# Redesigning a minibinder for a DUF4296 domain-containing protein

The target is a DUF4296 domain-containing protein from Bacteroidota.

Target sequence: MIRFAFISLVIVISSCSRSIERIPEPENLIPRDKMVTVLKEMMKLEAHVQANYGQVSKYYKVMERSGDSLLSTYNLDRVSFESAMDYYGSRQDEMKKIYTESLDQMNEELGKLEAESKSEEINKL

Starting binder: QKKKRLSYFIRFLLMLLEAQGDKASEEVLEEFRELMEEGEDPDEFSPEFMEAVEKVIKAVRKALAQ

This is the structural model for those sequences.
């Protein structure tokens, strides 16, 4: 019965302070708004690669190469993207906001396509 | 031999699942973490690893479809 109230509040405050405060900010941290865009584009890329490469081993290789190209388009590389994921991931509230914004943009695009195609079950999965 | 670094796009998918926060997503995350923790040299193309990746992809796609 008591699992939700006081223990959760205290643990969250202590954990967040320790985890978040001391992850070094990378020199070229991807700005928040750019991170939202990049995550959205990565989701779109993933969906495209998955649709065209049913064998997971090929999906894996193609996704890695295509992801590199996507990052390069934004003047990023694996290191900068991984560093951004580490930094924003250590700030759970910020990461959730970024993810939610990326997902909202992605779902908006899907909703448009679904409305145009009269909501068939074949809409993208 | 050193441990292979997990591909950054798989880390991306795992972050999406973590942000999702539901029980099914947490189960997929936990299974994947156990695989990576127990494997000293995870084979990125082993059937077990690829099956785990496929579960991650399915969970993300379900979340995106609502």

All structures here are computer models, and their binding effects are predicted rather than measured.

## Leu13Phe/Met15Gln/Phe45Tyr

Should I expect Leu13Phe/Met15Gln/Phe45Tyr to boost binding? No, expect a decline from the starting design.

In the binder's first helix, Phe13 leans more fully on target Glu46 than leucine does. But Met15 lies against target Met85 and Met95, and polar glutamine keeps only Met85, perhaps a poor trade in an oily spot. In a binder loop, Tyr45 loses target Ser57. The starting design remains the running best.

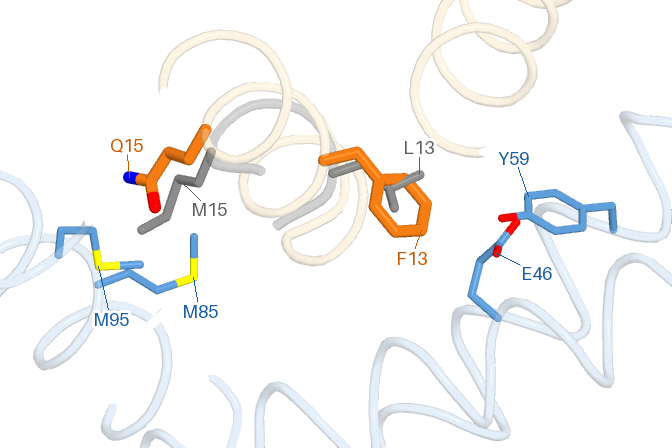
Met15Gln and Leu13Phe near target Glu46, Tyr59, Met85 and Met95, with old side chains gray, new ones orange and target residues blue. Here and below, any dashes link polar atoms that lie close in one sampled model; the text counts only contacts that most of the models share.

## Ala19Asn/Ile57Leu

Does the Ala19Asn/Ile57Leu variant show enhanced predicted affinity over the running best? Yes, enhanced.

Asn19 keeps alanine's contact with target Tyr99 and adds a backbone hydrogen bond with target Lys96. In the binder's third helix, Leu57 stays against target Tyr59 but leaves Gln50. The binder shifts and sheds some other contacts, so the new bond is only a candidate explanation. Both changes carry forward.

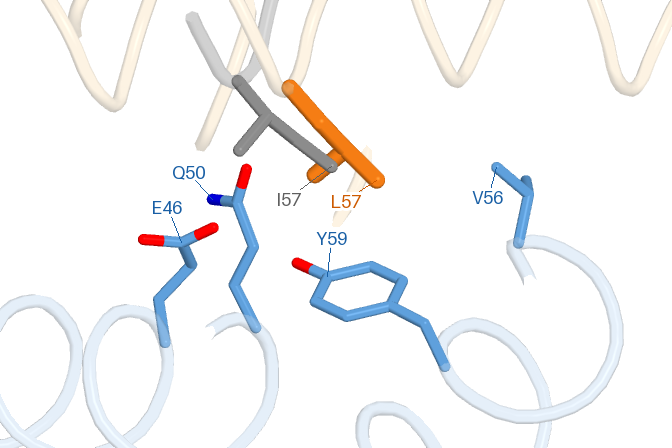
Ile57Leu beside target Glu46, Gln50, Val56 and Tyr59.

## Ser7Trp/Asn19Trp/Val60Tyr

Is complex formation favoured or disfavoured by Ser7Trp/Asn19Trp/Val60Tyr? Disfavoured, the model predicts.

Each aromatic ring touches more target than the residue it replaces. Trp7 covers target Tyr60, Met63 and Glu64, Trp19 reaches Gln92 and Met95, and the binder's Tyr60 rests on target Glu46. However, position 19 loses its hydrogen bond and the binder moves, so the bulk may compromise the overall fit. The variant is dropped.

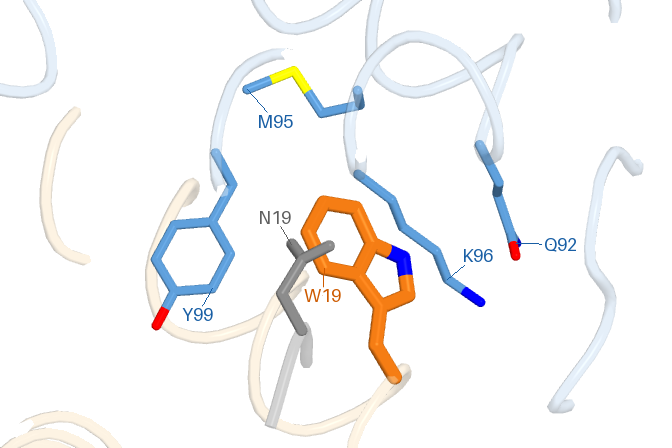
Asn19Trp among target Gln92, Met95, Lys96 and Tyr99.

## Tyr8Gly/Leu57Gly/Leu64Phe

How would you describe the impact of Tyr8Gly/Leu57Gly/Leu64Phe on binding? Strongly negative, most likely.

The model cannot place this variant reliably, so only the old contacts offer clues. Binder Tyr8 nestles among target Gly67, Leu71, Arg78, Phe81 and Glu82 and hydrogen-bonds to Asp68 and the backbone of Glu64. Glycine removes that side chain, along with the leucine facing target Tyr59, and also tends to destabilise helices. Phe64's share is unknown, and nothing is kept.

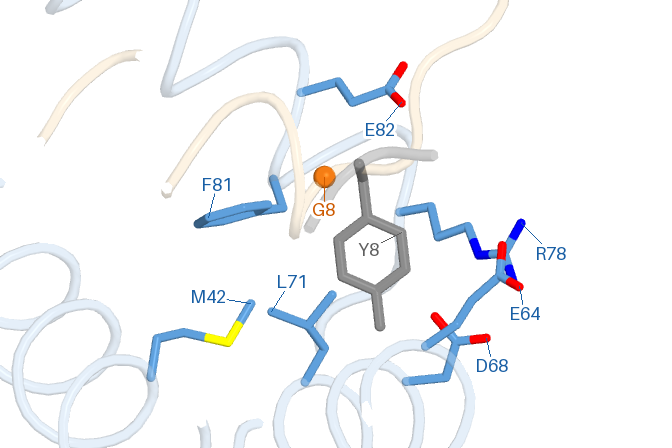
Tyr8Gly, with target Glu64, Asp68, Leu71, Arg78, Phe81 and Glu82 around it.

## Leu16Arg/Met50Glu

Should I expect Leu16Arg/Met50Glu to boost binding? No, a decline is predicted.

Arg16 preserves leucine's contacts with target Met43 and Tyr99 and even forms a salt bridge to Glu46. In the third helix, Met50 lies on target Val56 and Tyr60, whereas glutamate only grazes Val56 and Ser57. Stripping water from charges is costly, and the salt bridge may not repay that. The running best stands.

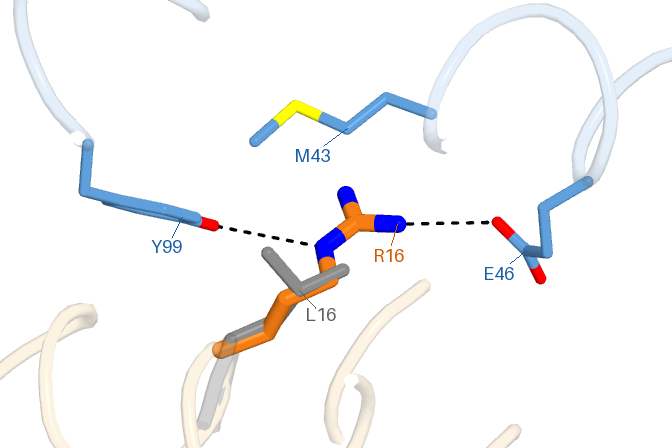
Leu16Arg with target Met43, Glu46 and Tyr99.

## Tyr8Pro/Glu44Pro

Does the Tyr8Pro/Glu44Pro variant show enhanced predicted affinity over the running best? No, comparable.

Pro8 loses tyrosine's hydrogen bonds and touches only target Arg78 and Glu82. In the binder's loop, Pro44 swaps a hydrogen bond to target Tyr60 for simple contact. The binder shifts, and its Phe9 picks up target Gly67, Asp68 and Leu71, possibly covering for the missing ring. Neither proline is adopted.

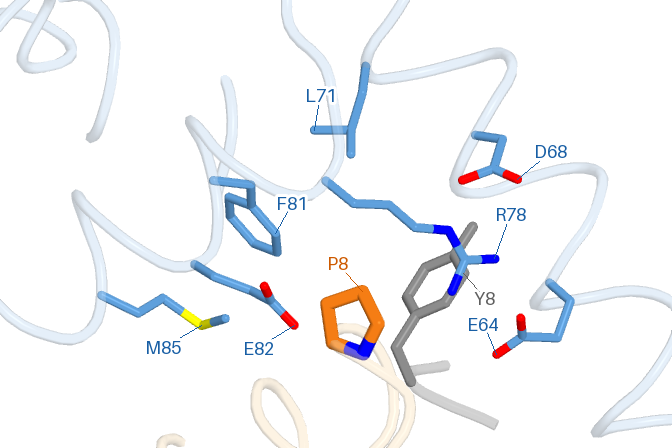
Tyr8Pro near target Asp68, Leu71, Arg78, Phe81 and Glu82.

## Phe12Trp/Leu16Asn/Val60Gln

Is complex formation favoured or disfavoured by Phe12Trp/Leu16Asn/Val60Gln? It is predicted to be disfavoured.

Binder Phe12 occupies a hydrophobic patch of target Leu39, Met42, Met43 and Phe81. Tryptophan trades Leu39 for charged Glu46, while the small, polar Asn16 loses target Met43. Gln60, like valine, only brushes target Glu46. A poorer nonpolar fit is a plausible cause, and the variant is set aside.

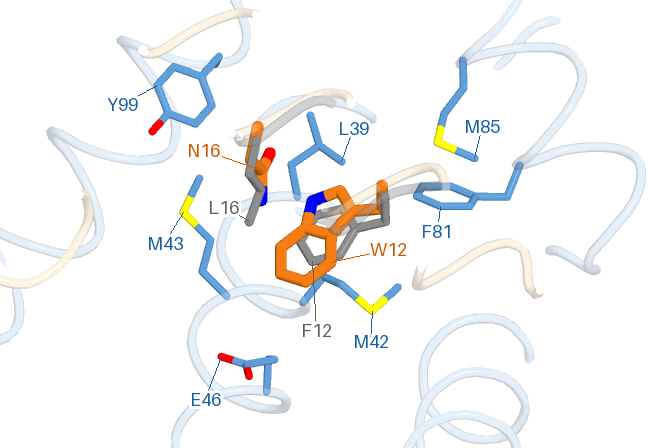
Phe12Trp and Leu16Asn with target Leu39, Met42, Met43, Glu46, Phe81 and Tyr99.

## Phe45Asp/Arg61Lys

How would you describe the impact of Phe45Asp/Arg61Lys on binding? Negligible, most likely.

In the current pose, binder position 45 has no lasting contact with the target as either residue. Lys61, long and positive like arginine, rests against the same target Gln50. Little changes at the interface, and the running best stays.

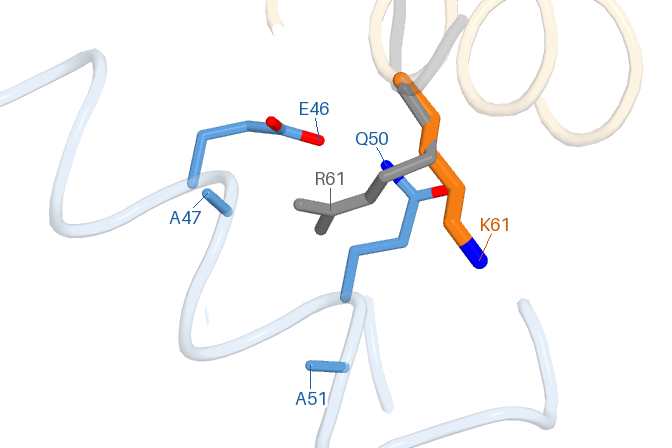
Arg61Lys beside target Glu46, Ala47, Gln50 and Ala51.

## Ser7Asn/Ile10Val/Val53Leu

Should I expect Ser7Asn/Ile10Val/Val53Leu to boost binding? Yes, a boost is likely.

Just before the first helix, Ser7 hardly reaches target Tyr60 and Glu64. The longer asparagine contacts both, and its amide suits the hydrogen bond it makes to Glu64. Val10 eases away from target Tyr60, and Leu53 keeps target Val56. As the binder resettles, its Leu57 gains a backbone hydrogen bond with target Gln50 and its Leu64 meets target Met43. The credit cannot be divided, and all three changes join the running best.

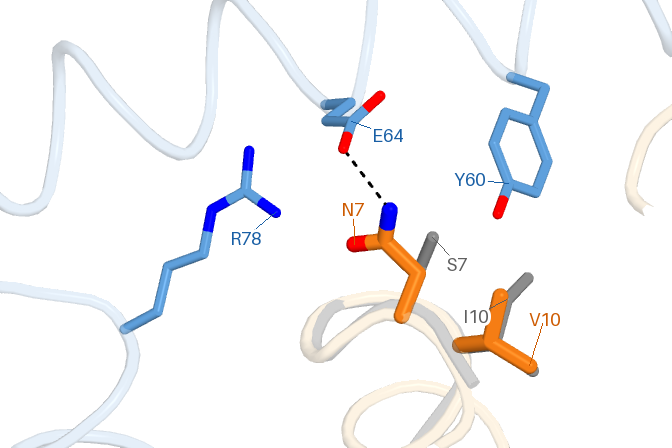
Ser7Asn and Ile10Val near target Tyr60, Glu64 and Arg78.

## Gln20Glu/Asp43Thr/Met50Lys

Does the Gln20Glu/Asp43Thr/Met50Lys variant show enhanced predicted affinity over the running best? No, sharply diminished.

Glu20 retains the hydrogen bond to target Tyr99, and binder position 43 stays off the interface. Lys50, though, gives up methionine's snug contact with target Val56, Ser57 and Tyr60, and binder Glu44 and Phe49 also leave that tyrosine. Both charges tried at position 50 pull away, suggesting a need for a nonpolar side chain. The variant is discarded.

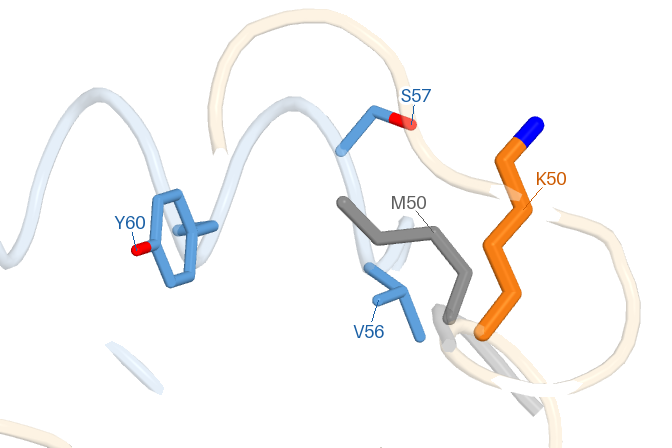
Met50Lys facing target Val56, Ser57 and Tyr60.

## Tyr8Trp/Val10Leu/Val60Asp

Is complex formation favoured or disfavoured by Tyr8Trp/Val10Leu/Val60Asp? Heavily disfavoured, by prediction.

Trp8 fills much of tyrosine's site but, lacking the hydroxyl, loses the hydrogen bonds to target Glu64 and Asp68, making a backbone one with Glu82 instead. Neighbouring Asn7 lets go of target Glu64, and Leu10 makes no stable contact. Binder Asp60 sits near target Glu46, where like charges probably repel. None of this carries forward.

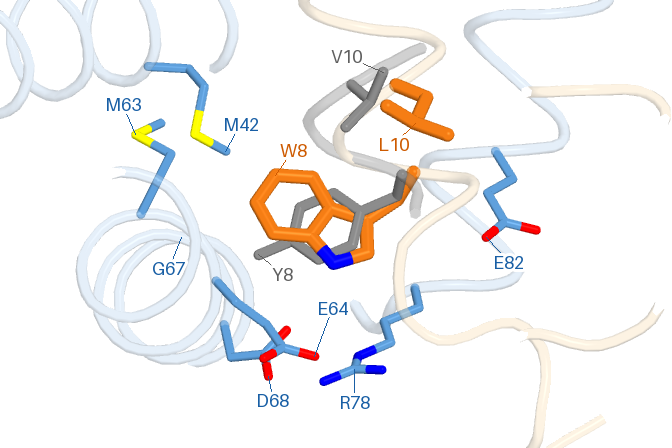
Tyr8Trp and Val10Leu with target Met42, Glu64, Asp68, Arg78 and Glu82.

## Arg5His/Phe12Trp/Glu44Val

How would you describe the impact of Arg5His/Phe12Trp/Glu44Val on binding? Very negative, most likely.

Trp12 again reaches target Glu46, this time at the expense of Phe81. Binder Met15 and Leu16 lose target Leu39 and Met43, respectively, hinting that the larger ring crowds the patch. Val44 cannot reproduce glutamate's hydrogen bond to target Tyr60, and His5 only skims target Glu82. The running best is unchanged.

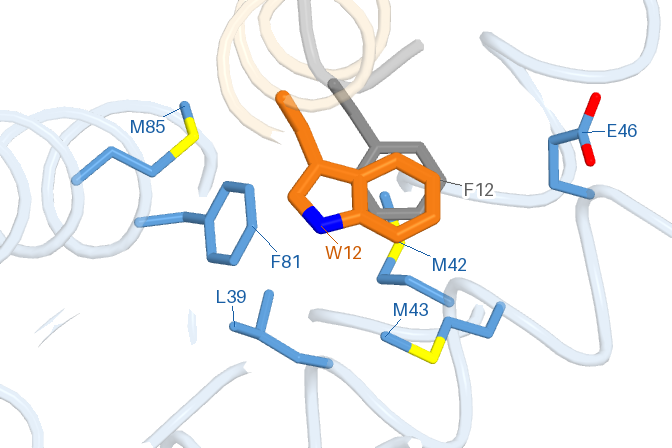
Phe12Trp among target Leu39, Met42, Met43, Glu46, Phe81 and Met85.

## Leu16Gln/Phe49Thr/Glu54Asp

Should I expect Leu16Gln/Phe49Thr/Glu54Asp to boost binding? No, expect a steep decline.

Gln16 exchanges contact with target Met43 for a hydrogen bond to Glu46. Thr49 loses phenylalanine's ring-to-ring contact with target Tyr60, and binder Glu44 disengages too. Asp54 moves onto target Val56, apparently too little to offset the lost hydrophobic contacts. The changes are dropped.

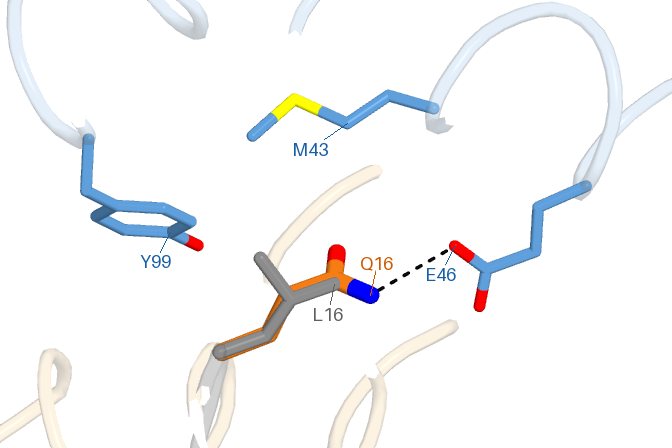
Leu16Gln next to target Met43, Glu46 and Tyr99.

## Tyr8Pro/Glu44Pro

Does Tyr8Pro/Glu44Pro, now made alongside Ser7Asn/Ile10Val/Val53Leu, show enhanced predicted affinity over the running best? No, greatly diminished.

The prolines forfeit the same hydrogen bonds as before, and binder Phe9 again moves toward target Gly67 and Asp68. This time it abandons target Tyr60, while binder Asn19 and Leu57 lose their backbone hydrogen bonds. Whether a change is tolerated seems to depend on the design around it. Tyr8 and Glu44 stay.

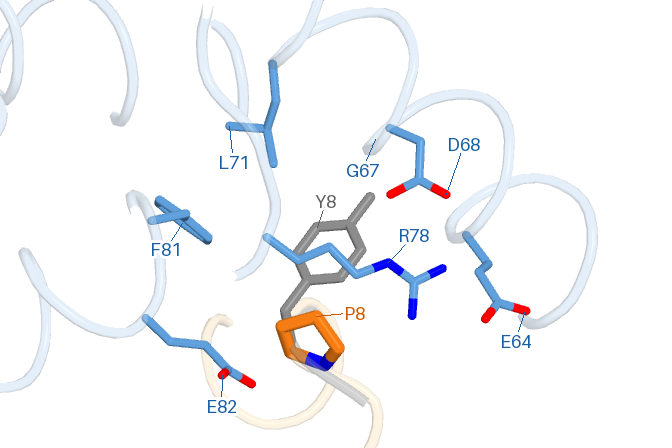
Tyr8Pro with target Glu64, Gly67, Asp68, Arg78 and Glu82.

## Arg11Ile/Leu16Met/Ala63Ile

Is complex formation favoured or disfavoured by Arg11Ile/Leu16Met/Ala63Ile? Favoured, according to the prediction.

Ile11 surrenders a salt bridge to target Asp86 and only brushes Met85. Flexible, nonpolar Met16 holds target Met43 and Tyr99, and Ile63 settles against target Leu103, which alanine scarcely reaches. Binder Met15 also gains target Met85 and Tyr99. Fuller hydrophobic contact may outweigh the lost charge pair, though no change is tested alone. This becomes the running best.

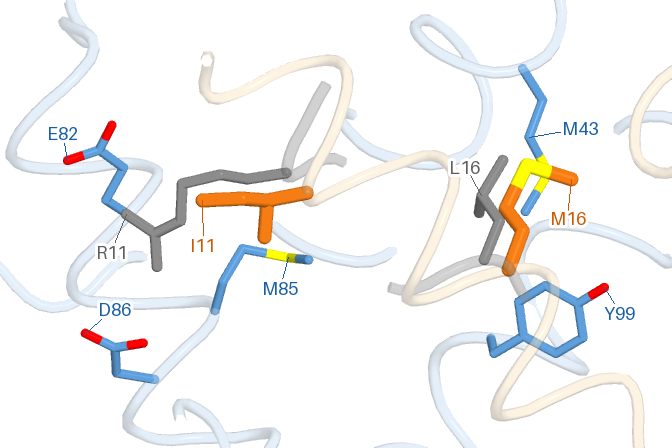
Leu16Met and Arg11Ile with target Met43, Met85, Asp86 and Tyr99.

## Met16Ile/Glu38Ala/Glu54Gln

How would you describe the impact of Met16Ile/Glu38Ala/Glu54Gln on binding? Probably negligible.

Ile16 keeps target Tyr99 but loses Met43, while Gln54 draws closer to target Val56. Position 38, in the binder's second helix, stays clear of the target. Staying nonpolar at position 16 may matter more than touching Met43 itself. The running best is retained.

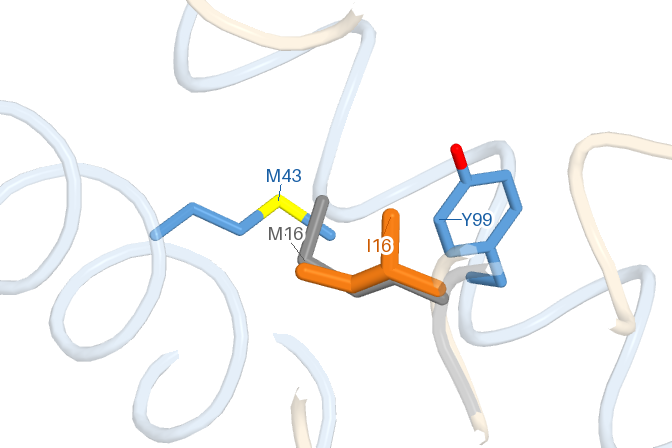
Met16Ile near target Met43 and Tyr99.

## Arg5Gly/Glu40His/Leu64Phe

Should I expect Arg5Gly/Glu40His/Leu64Phe to boost binding? No, expect essentially no change.

Binder loop residues 5 and 40 have only glancing contacts to lose. Phe64 keeps target Met43, Ala47 and Met106 and trades Glu46 for Leu103, so this site seems to have room for a ring. That points to the glycines as the trouble in the earlier Phe64 variant. Nothing is adopted.

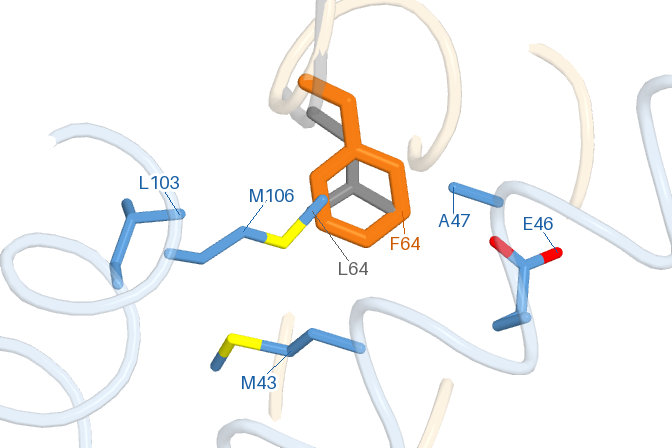
Leu64Phe among target Met43, Glu46, Ala47, Leu103 and Met106.

## Asn7Trp/Ile11Gln/Glu44Phe

Does the Asn7Trp/Ile11Gln/Glu44Phe variant show enhanced predicted affinity over the running best? No, severely diminished.

The model finds no trustworthy placement for it. Binder Asn7 and Glu44 both hydrogen-bond to target Tyr60, with Asn7 also bonding to Glu64, and bulky rings may disrupt that network. Gln11 replaces a residue only lightly touching target Met85. The running best stands.

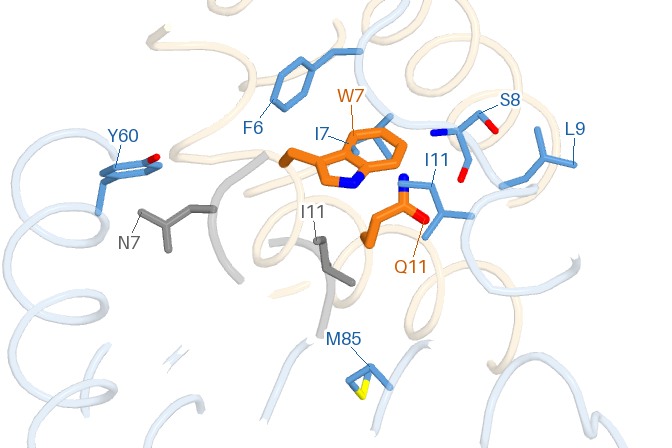
Asn7Trp and Ile11Gln laid onto the earlier design's pose, with target Phe6, Leu9, Tyr60 and Met85.

## The resulting design

The overall best combines Ala19Asn/Ile57Leu, Ser7Asn/Ile10Val/Val53Leu and Arg11Ile/Leu16Met/Ala63Ile. It is predicted to bind far better than the starting design, with a confidently modelled interface.

Final binder: QKKKRLNYFVIFLLMMLENQGDKASEEVLEEFRELMEEGEDPDEFSPEFMEALEKVLKAVRKILAQ

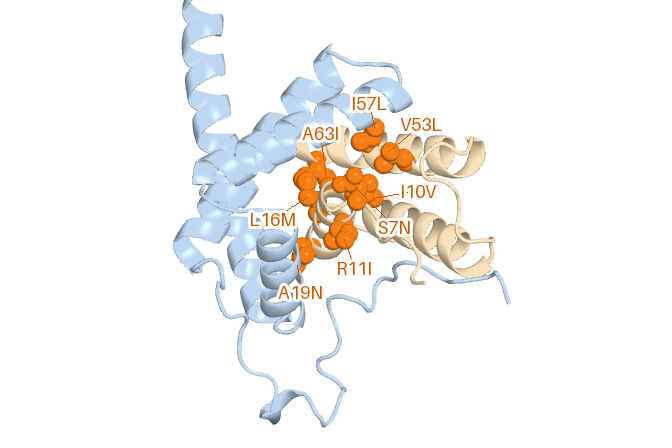
The final complex, with the target pale blue, the binder pale orange and side chains that differ from the start as orange spheres.

## What this target wants

The predictions favour a hydrophobic core on the binder's first helix: Phe12 against target Leu39, Met42, Met43 and Phe81, Met15 by target Met85 and Met95, and a nonpolar residue at 16 facing target Tyr99. Binder Tyr8 supplies both a ring and hydrogen bonds around target Asp68, and binder Phe9 covers target Tyr59 to Glu64.

On the third helix, they favour Phe49, Met50, Leu53 and Leu57 along the target's Val56 to Tyr60 stretch, Ile63 against target Leu103, and leucine or phenylalanine at 64. Polar partners belong at the edges: binder Asn7 and Glu44 for target Tyr60, Asn19 for target Lys96, Gln20 for target Tyr99, and arginine or lysine at 61 for target Gln50.

They argue against tryptophan at binder positions 7, 8, 12 and 19, polar residues at 16, charges at 50, an acid at 60, and glycine at 8 and 57. Because the changes come in groups, each preference is an inference, best supported where several variants agree.